Target, a DUF4268 domain-containing protein from Bacillota (possibly a single domain of it): MFFRKKADEEMLKFFWAWFEQNEEWIIATSKTDRMAVVNAVDEKLSPAFACYHVEIEFQLGYNDGHGEFFFFDLNKRALRKDAEKLASLMPAKLQQNWTFIIEH

Starting design, a 91-residue minibinder: GIFFIPQKIRGKVFVLNEEINEETLPKLVARLNERLREVGGKDEIEARALERLLKYLFRKMEQFGLPPSAVRNFESADKDGESEIIFDPEE

Modelled complex:
Amino acid sequence: MFFRKKADEEMLKFFWAWFEQNEEWIIATSKTDRMAVVNAVDEKLSPAFACYHVEIEFQLGYNDGHGEFFFFDLNKRALRKDAEKLASLMPAKLQQNWTFIIEH
Amino acid sequence: GIFFIPQKIRGKVFVLNEEINEETLPKLVARLNERLREVGGKDEIEARALERLLKYLFRKMEQFGLPPSAVRNFESADKDGESEIIFDPEE
Repeated sequence: MFFRKKADEEMLKFFWAWFEQNEEWIIATSKTDRMAVVNAVDEKLSPAFACYHVEIEFQLGYNDGHGEFFFFDLNKRALRKDAEKLASLMPAKLQQNWTFIIEH
Repeated sequence: GIFFIPQKIRGKVFVLNEEINEETLPKLVARLNERLREVGGKDEIEARALERLLKYLFRKMEQFGLPPSAVRNFESADKDGESEIIFDPEE
């Protein structure tokens, strides 16, 4: 098997670095311009999944200092494996306040 | 507490512009159930967004110790409530 669809790991790492660096903006802006937050997350995360030729789907939640990031695997095994890779790359500091969840 | 639920589904952005707490949660679920029934098969993307949002909100109801029956108390009052659900206004 010379290649399979696979998310770009360096872009996944870049996404988490961006998310962690911009966490305050994400939380604050989610109160007043939630579309801006979703668009920014999509801009930083979607390039890592370009090989799939589908738009990634996700959902954010935030409850009293704890965030939730839902990634939807679209019932695709390869996409779920890369979502698990994304989860494994989540910075430990960010995990203190955010839970990453892979959903169908 | 303060809850934010923005979603991206098939290139469309769905947002919930209502604070979620023990008092608002059953009302919101009732309203979203009604919206889902209205949408039916007419808009598969919106229906999917609503289903995912409802799944999340029921999970929060469990966390607050609210029984599913609490939603029935608001099913007819849903239309009188004021709540803002912003669906992607443009493609």

The site combined a target strand running from Phe58 to Tyr62, a helical face bearing Arg34, Met35 and Val38, and a patch where Phe70 and Phe72 lay among Glu57, Glu68 and Glu103. The binder's N-terminal segment paired with that strand, while its second helix covered the patch.

All structures and binding outcomes here are computational predictions, and none was measured. Each design was made by editing the best binder so far, called the reference, and was compared with it.

The first design changed Lys8 to Arg and Arg52 to Tyr. Lys8, on the binder's first strand, formed salt bridges with the target's Asp42 and Glu55. Arg52, on the second helix, paired with target Glu57 and lay against Phe72. The design ranked worse. Arg8 kept the bridge to Asp42 but not Glu55, and Tyr52 kept only the Phe72 contact. Either loss of charge pairing could have been responsible.

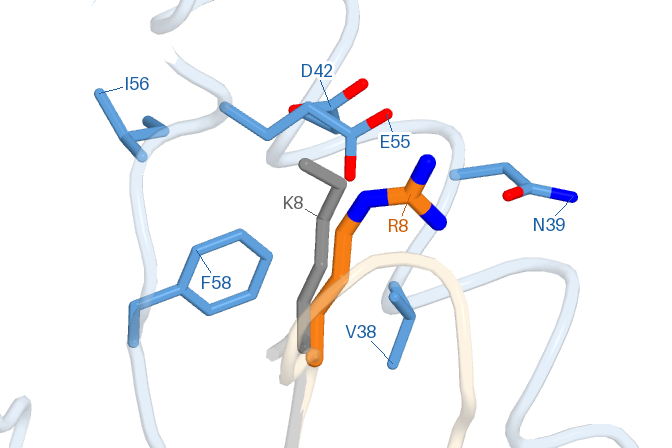
Lys8 to Arg near target Asp42, Glu55 and Phe58, with the old side chain gray, the new one orange and target residues blue. Here and below, any dashes link polar atoms that lie close in one sampled model; the text goes by what most predictions agree on, which may be fewer bonds.

Next came Gly1 to Tyr with Arg52 to Asp. Gly1 only grazed the target's Asp64, whereas Arg52 engaged its Glu57 and Phe72. This pair underperformed badly in silico, and the binder could not be placed reliably. A carboxylate facing Glu57 was a plausible cause, though the two edits were not separated here.

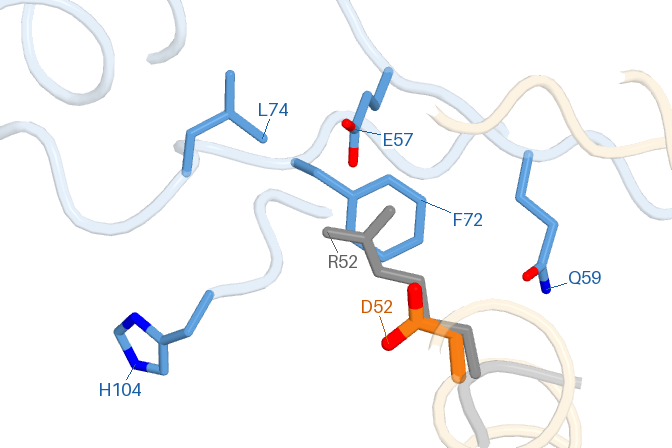
Arg52 to Asp, with target Glu57, Phe72 and His104.

Phe4 to His was paired with Leu16 to His, both in binder loops. Phe4 rested against the target's Ser30, Arg34 and Tyr62, and Leu16 hydrogen-bonded through its backbone to Arg34. The result was inferior by the score. His4 touched target Ser30 and Lys31 instead, His16 only brushed Arg34, and the binder's Gln7 lost its hydrogen bond to target Gln59. The more polar rings may have seated these loops less well.

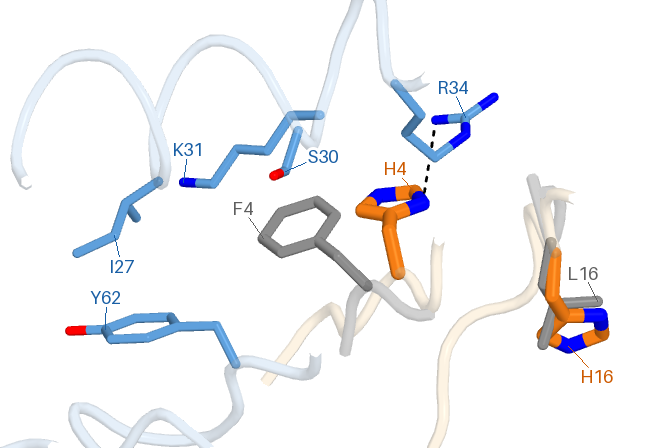
Phe4 to His and Leu16 to His, with target Ser30, Lys31, Arg34 and Tyr62.

Another design combined Phe3 to Leu with Leu16 to Glu. Phe3, in the N-terminal loop, leaned on the target's Asn63, while Leu16 made the backbone bond to its Arg34. The edits were predicted to destabilize the complex severely. No dependable binding arrangement emerged, so there were no new contacts to interpret.

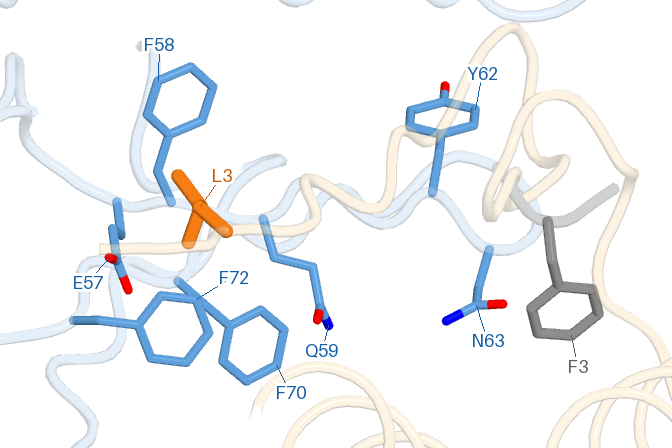
Phe3 to Leu, laid onto the earlier design's pose, with target residues including Tyr62 and Asn63.

Leu16 to Glu was then made alone, at the same backbone contact with target Arg34. It too ranked far worse and left the binder's placement uncertain, so it was enough to cause a large drop without the Phe3 edit. The contacts did not explain this, since glutamate offers the same backbone groups. Perhaps the leucine side chain held the loop against the binder's own core, a job poorly suited to polar or charged residues.

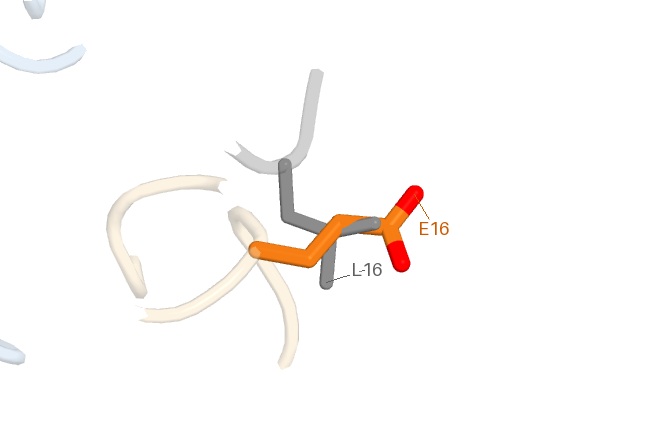
Leu16 to Glu, with no target residue close enough to be drawn.

Arg52 to Asp was also made alone, replacing the partner of target Glu57 and Phe72. It underperformed by a wide margin, again with no trustworthy model of the complex. The likely reason was that a long, positive side chain had become a short, negative one beside an acidic surface, trading attraction for repulsion.

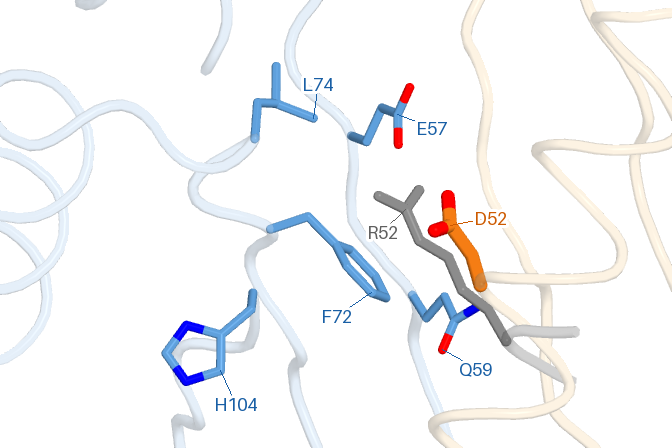
Arg52 to Asp as a single edit, with target Glu57, Gln59 and Phe72.

The following design carried Gly1 to Lys and Arg10 to Asn. Gly1 hardly met the target's Asp64, and Arg10, in the loop after the first strand, bonded to target Glu57 through its backbone. The ranking was about the same, and the reference stayed. Lys1 remained peripheral and Asn10 preserved the backbone bond, although binder Gly11 lost its bond to target Glu55. The arginine side chain appeared dispensable here.

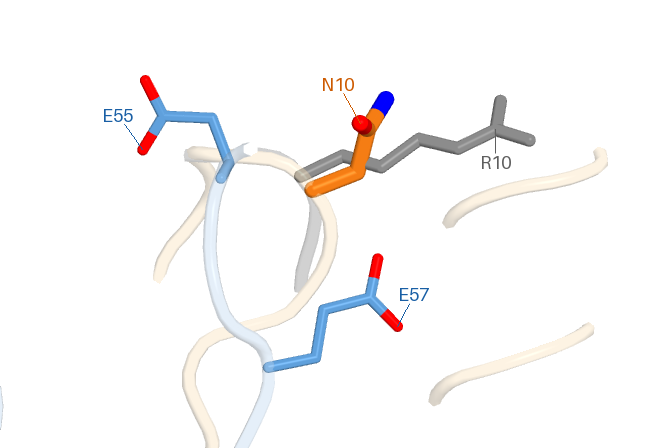
Arg10 to Asn, with target Glu55 and Glu57.

Arg10 to Gly removed the side chain altogether from that backbone contact with target Glu57. This design outperformed the reference in silico and replaced it. The bond survived, and the binder gained contacts from Pro6 to target Arg34, Ile9 to Phe72, and Arg52 to the backbone of His104. It lost those from Phe4 to target Tyr62, Gly11 to Glu55, and the close packing of Lys8 against Asp42. Glycine allows backbone angles that other residues find costly, which may have let the loop and adjoining strand settle better.

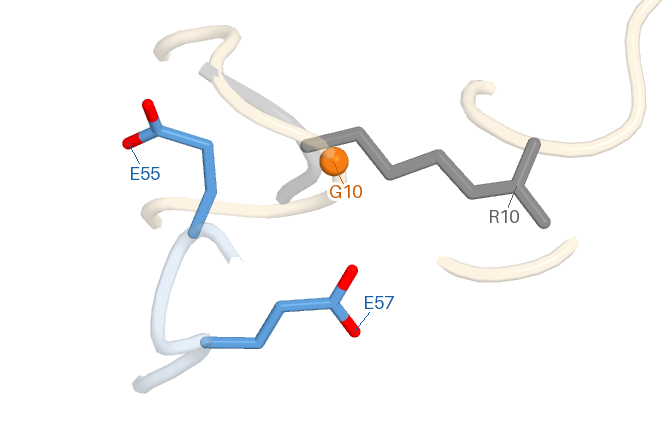
Arg10 to Gly, with target Glu55 and Glu57.

On this background, Phe4 to Met was combined with Gly11 to Leu. Phe4 now only skimmed the target's Arg34, Leu60 and Gly61, and Gly11 was in faint contact with its Glu55. The design ranked worse. Met4 reached target Ser30 and Arg34, Leu11 met Glu55, and Lys8 gained contacts with Asp42 and Ile56. However, the binder's Ile9 left target Phe72 and its Leu16 lost the bond to Arg34. The new contacts may have pulled the segment away from more useful ones.

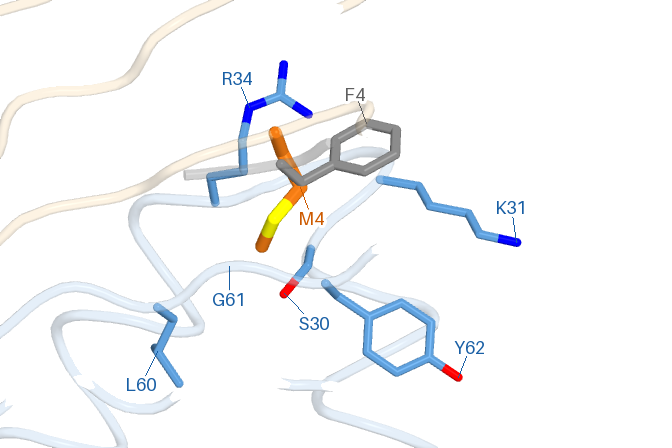
Phe4 to Met, with target Ser30, Arg34, Leu60 and Tyr62.

Gln63 to Arg altered a residue on the binder's second helix that had no consistent contact with the target. The score was essentially unchanged, and the edit was not kept. Arg63 found no steady partner either, which probably explains why the added charge made little difference.

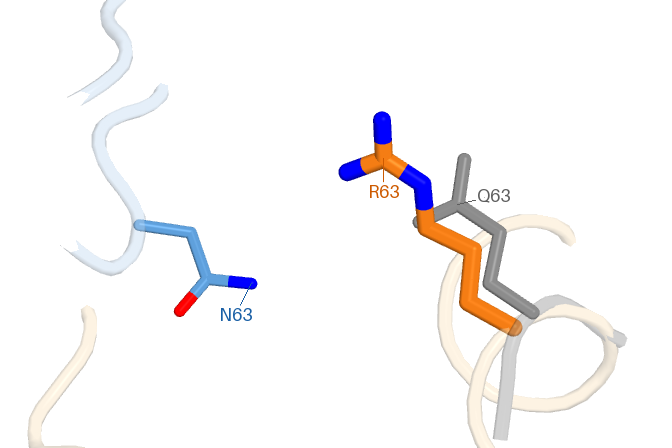
Binder Gln63 to Arg, with target Asn63.

Ile2 to Pro and Ile5 to Val both fell in the N-terminal loop. Ile2 lightly touched the target's Tyr62, Asn63 and Asp64, and Ile5 sat against its Leu60. The pair was predicted to stabilize the complex and was carried forward. Both new residues made only light contact, while binder Phe4 regained target Tyr62 and Pro6 lost Arg34. Proline may have stiffened the segment in a useful shape, but the contacts offered no clear explanation, and neither edit was tested alone.

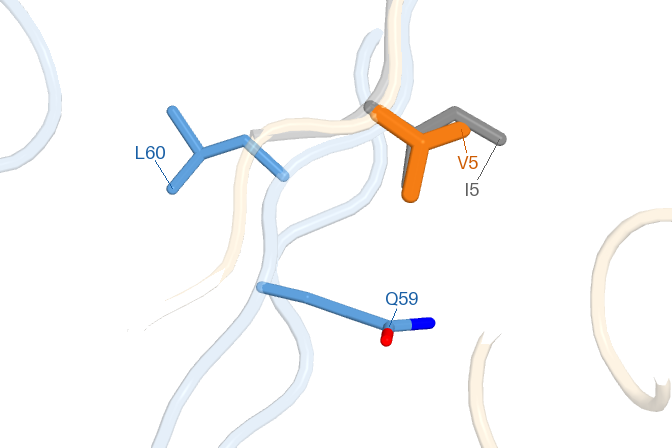
Ile5 to Val, with target Gln59 and Leu60.

Then came Phe3 to Met with Arg52 to Met. Phe3 lay against the target's Tyr62 and Asn63, and Arg52 engaged its Glu57, Phe72 and His104 backbone. The design was far inferior by the score. Met3 retained only Asn63. Met52 still touched Phe72 and made a backbone bond to target Gln59, but lost Glu57 and His104. Methionine can mimic arginine's greasy stem but not its charged tip, a likely contributor alongside the loss of the Phe3 ring.

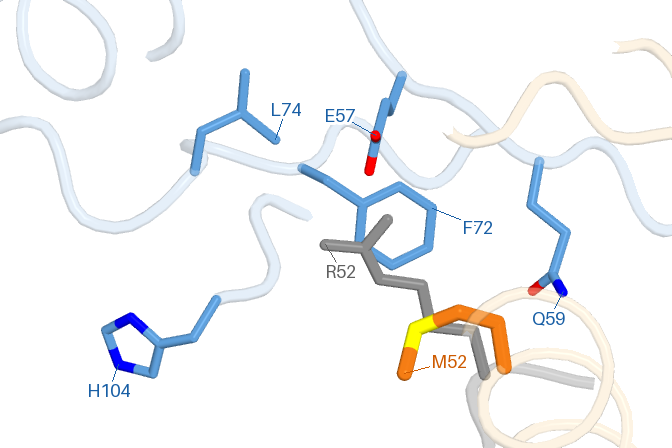
Arg52 to Met, with target Glu57, Gln59, Phe72 and His104.

The same positions, with the same starting contacts, were edited as Phe3 to Glu and Arg52 to Ile. This combination ranked much worse. Glu3 still reached the target's Tyr62 and Asn63, while Ile52 held only Phe72. Tyr, Met and Ile at position 52 had all kept that aromatic contact in designs that fell behind, suggesting that packing could not replace the salt bridge, although each came with a second edit.

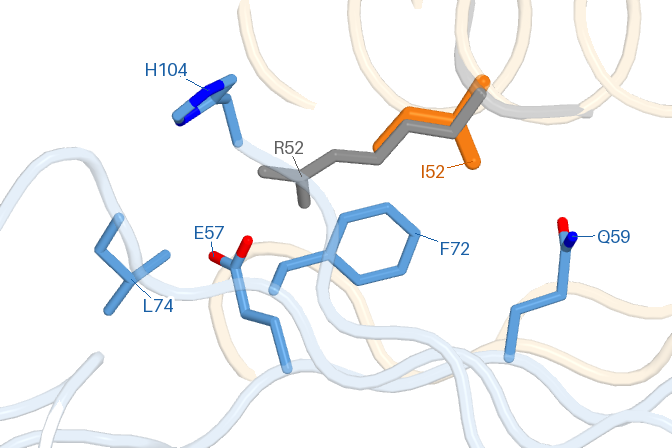
Arg52 to Ile, with target Glu57, Phe72 and His104.

Lys60 to Gln was tested with Asp88 to Tyr. Lys60, on the second helix, formed a salt bridge with the target's Glu68, and Asp88, in the C-terminal loop, had no regular target partner. The design proved superior by the score and became the reference. Gln60 hydrogen-bonded to target Asn63, Tyr88 settled against Met35, and binder Val5 gained contact with Gln59. An aromatic ring suits a methionine surface and a neutral amide suits asparagine, so either edit or both could have helped.

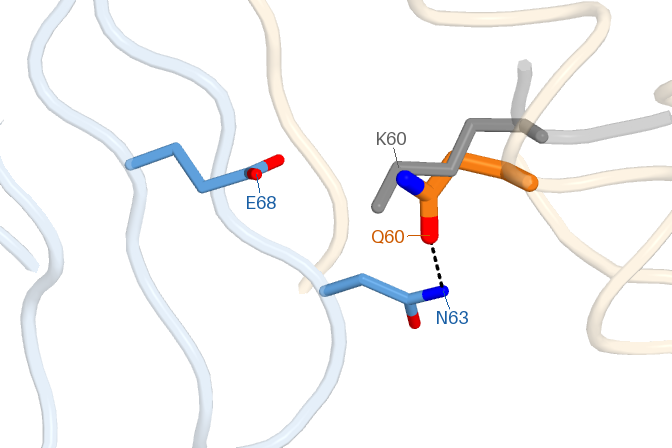
Lys60 to Gln, with target Asn63 and Glu68.

A further design made Glu19 to Pro and Leu53 to Ile. Glu19 was a loop residue without steady target contact, and Leu53, on the second helix, just reached target Gln59. It underperformed in silico. The contacts were unchanged and did not account for this. Proline might have strained the loop, or the β-branched isoleucine might have fitted the helix less well.

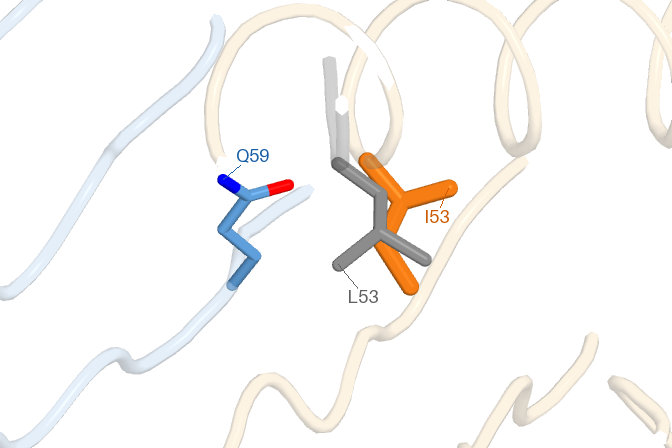
Leu53 to Ile, with target Gln59.

Pro6 to Leu came with Gln7 to Val. Pro6 nestled against the target's Val38 and Leu60 and paired with the Leu60 backbone, while Gln7, on the first strand, hydrogen-bonded to target Gln59. The edits were predicted to destabilize the complex. Leu6 added contacts with target Arg34 and Val37, but Val7 could only rest against Gln59, and binder Arg52 switched from target Glu57 to Glu103. The lost polar pairings may have outweighed the extra packing.

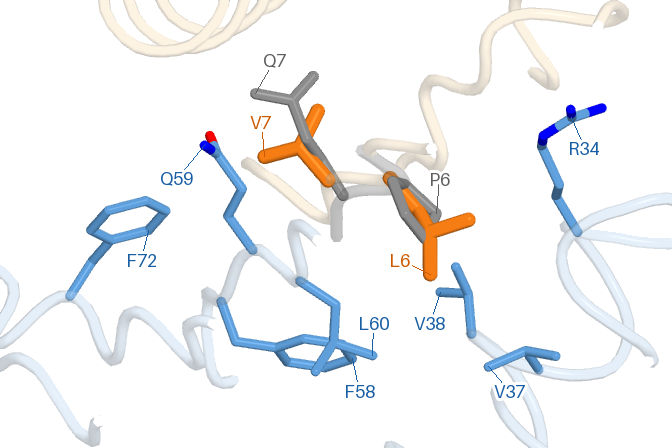
Pro6 to Leu and Gln7 to Val, with target Arg34, Val37, Val38, Gln59 and Leu60.

Pro6 to Ile was made alone, at the same contact with target Val38 and Leu60. It ranked level with the reference and was not adopted. Ile6 reached the same target residues as Leu6 had, and binder Tyr56 gained contact with target Glu68. The position evidently had room for a larger hydrophobic group without rewarding it. That cast suspicion on Gln7 to Val in the previous design, though leucine and isoleucine need not behave alike.

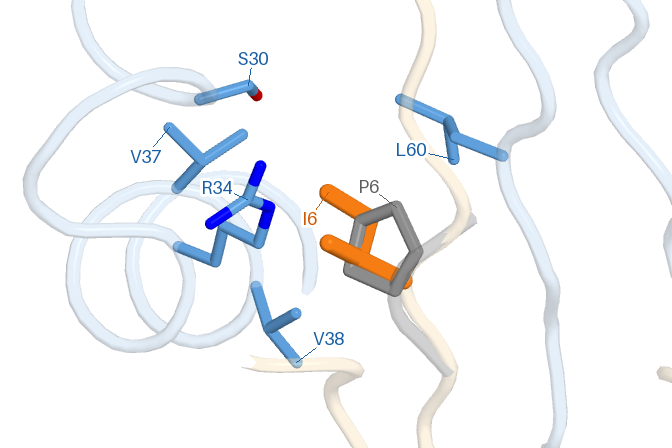
Pro6 to Ile, with target Arg34, Val37, Val38 and Leu60.

The best design overall carried Ile2 to Pro, Ile5 to Val, Arg10 to Gly, Lys60 to Gln and Asp88 to Tyr: GPFFVPQKIGGKVFVLNEEINEETLPKLVARLNERLREVGGKDEIEARALERLLKYLFRQMEQFGLPPSAVRNFESADKDGESEIIFYPEE

It ranked far better than the start, with a confidently predicted interface. In its model, the binder's Pro2 and Phe4 formed backbone bonds with target Asp64 and Tyr62, extending the strand pairing, and its Arg59 paired with target Glu68.

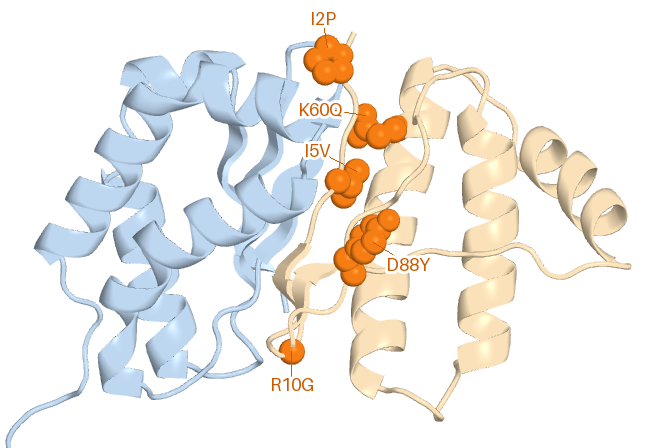
The final complex, with the target pale blue, the binder pale orange and the side chains that differ from the start as orange spheres.

For this target, the predictions favored a binder whose backbone followed the exposed strand, pairing through positions 2, 4, 6 and 8, with glycine at 10. Along that segment, the best design kept Phe3 and Phe4 near target Asn63 and Tyr62, a hydrophobic residue at 6 against Val38 and Leu60, Gln7 bonded to Gln59, and Lys8 paired with Asp42. Of these, only position 6 was edited in isolation.

They also favored positive side chains facing the target's glutamates, most clearly Arg52, which could reach both Glu57 and Phe72. The binder's Arg48, Lys55, Arg59 and aromatic Tyr56 completed that face but were never varied. Gln at 60 and Tyr at 88 were favored as a pair, as were Pro at 2 and Val at 5. The clearest things to avoid were Asp at 52 and Glu at 16, where leucine was preferred. More tentatively, the predictions argued against uncharged residues at 52 and against giving up the Gln7 hydrogen bond for extra hydrophobic bulk.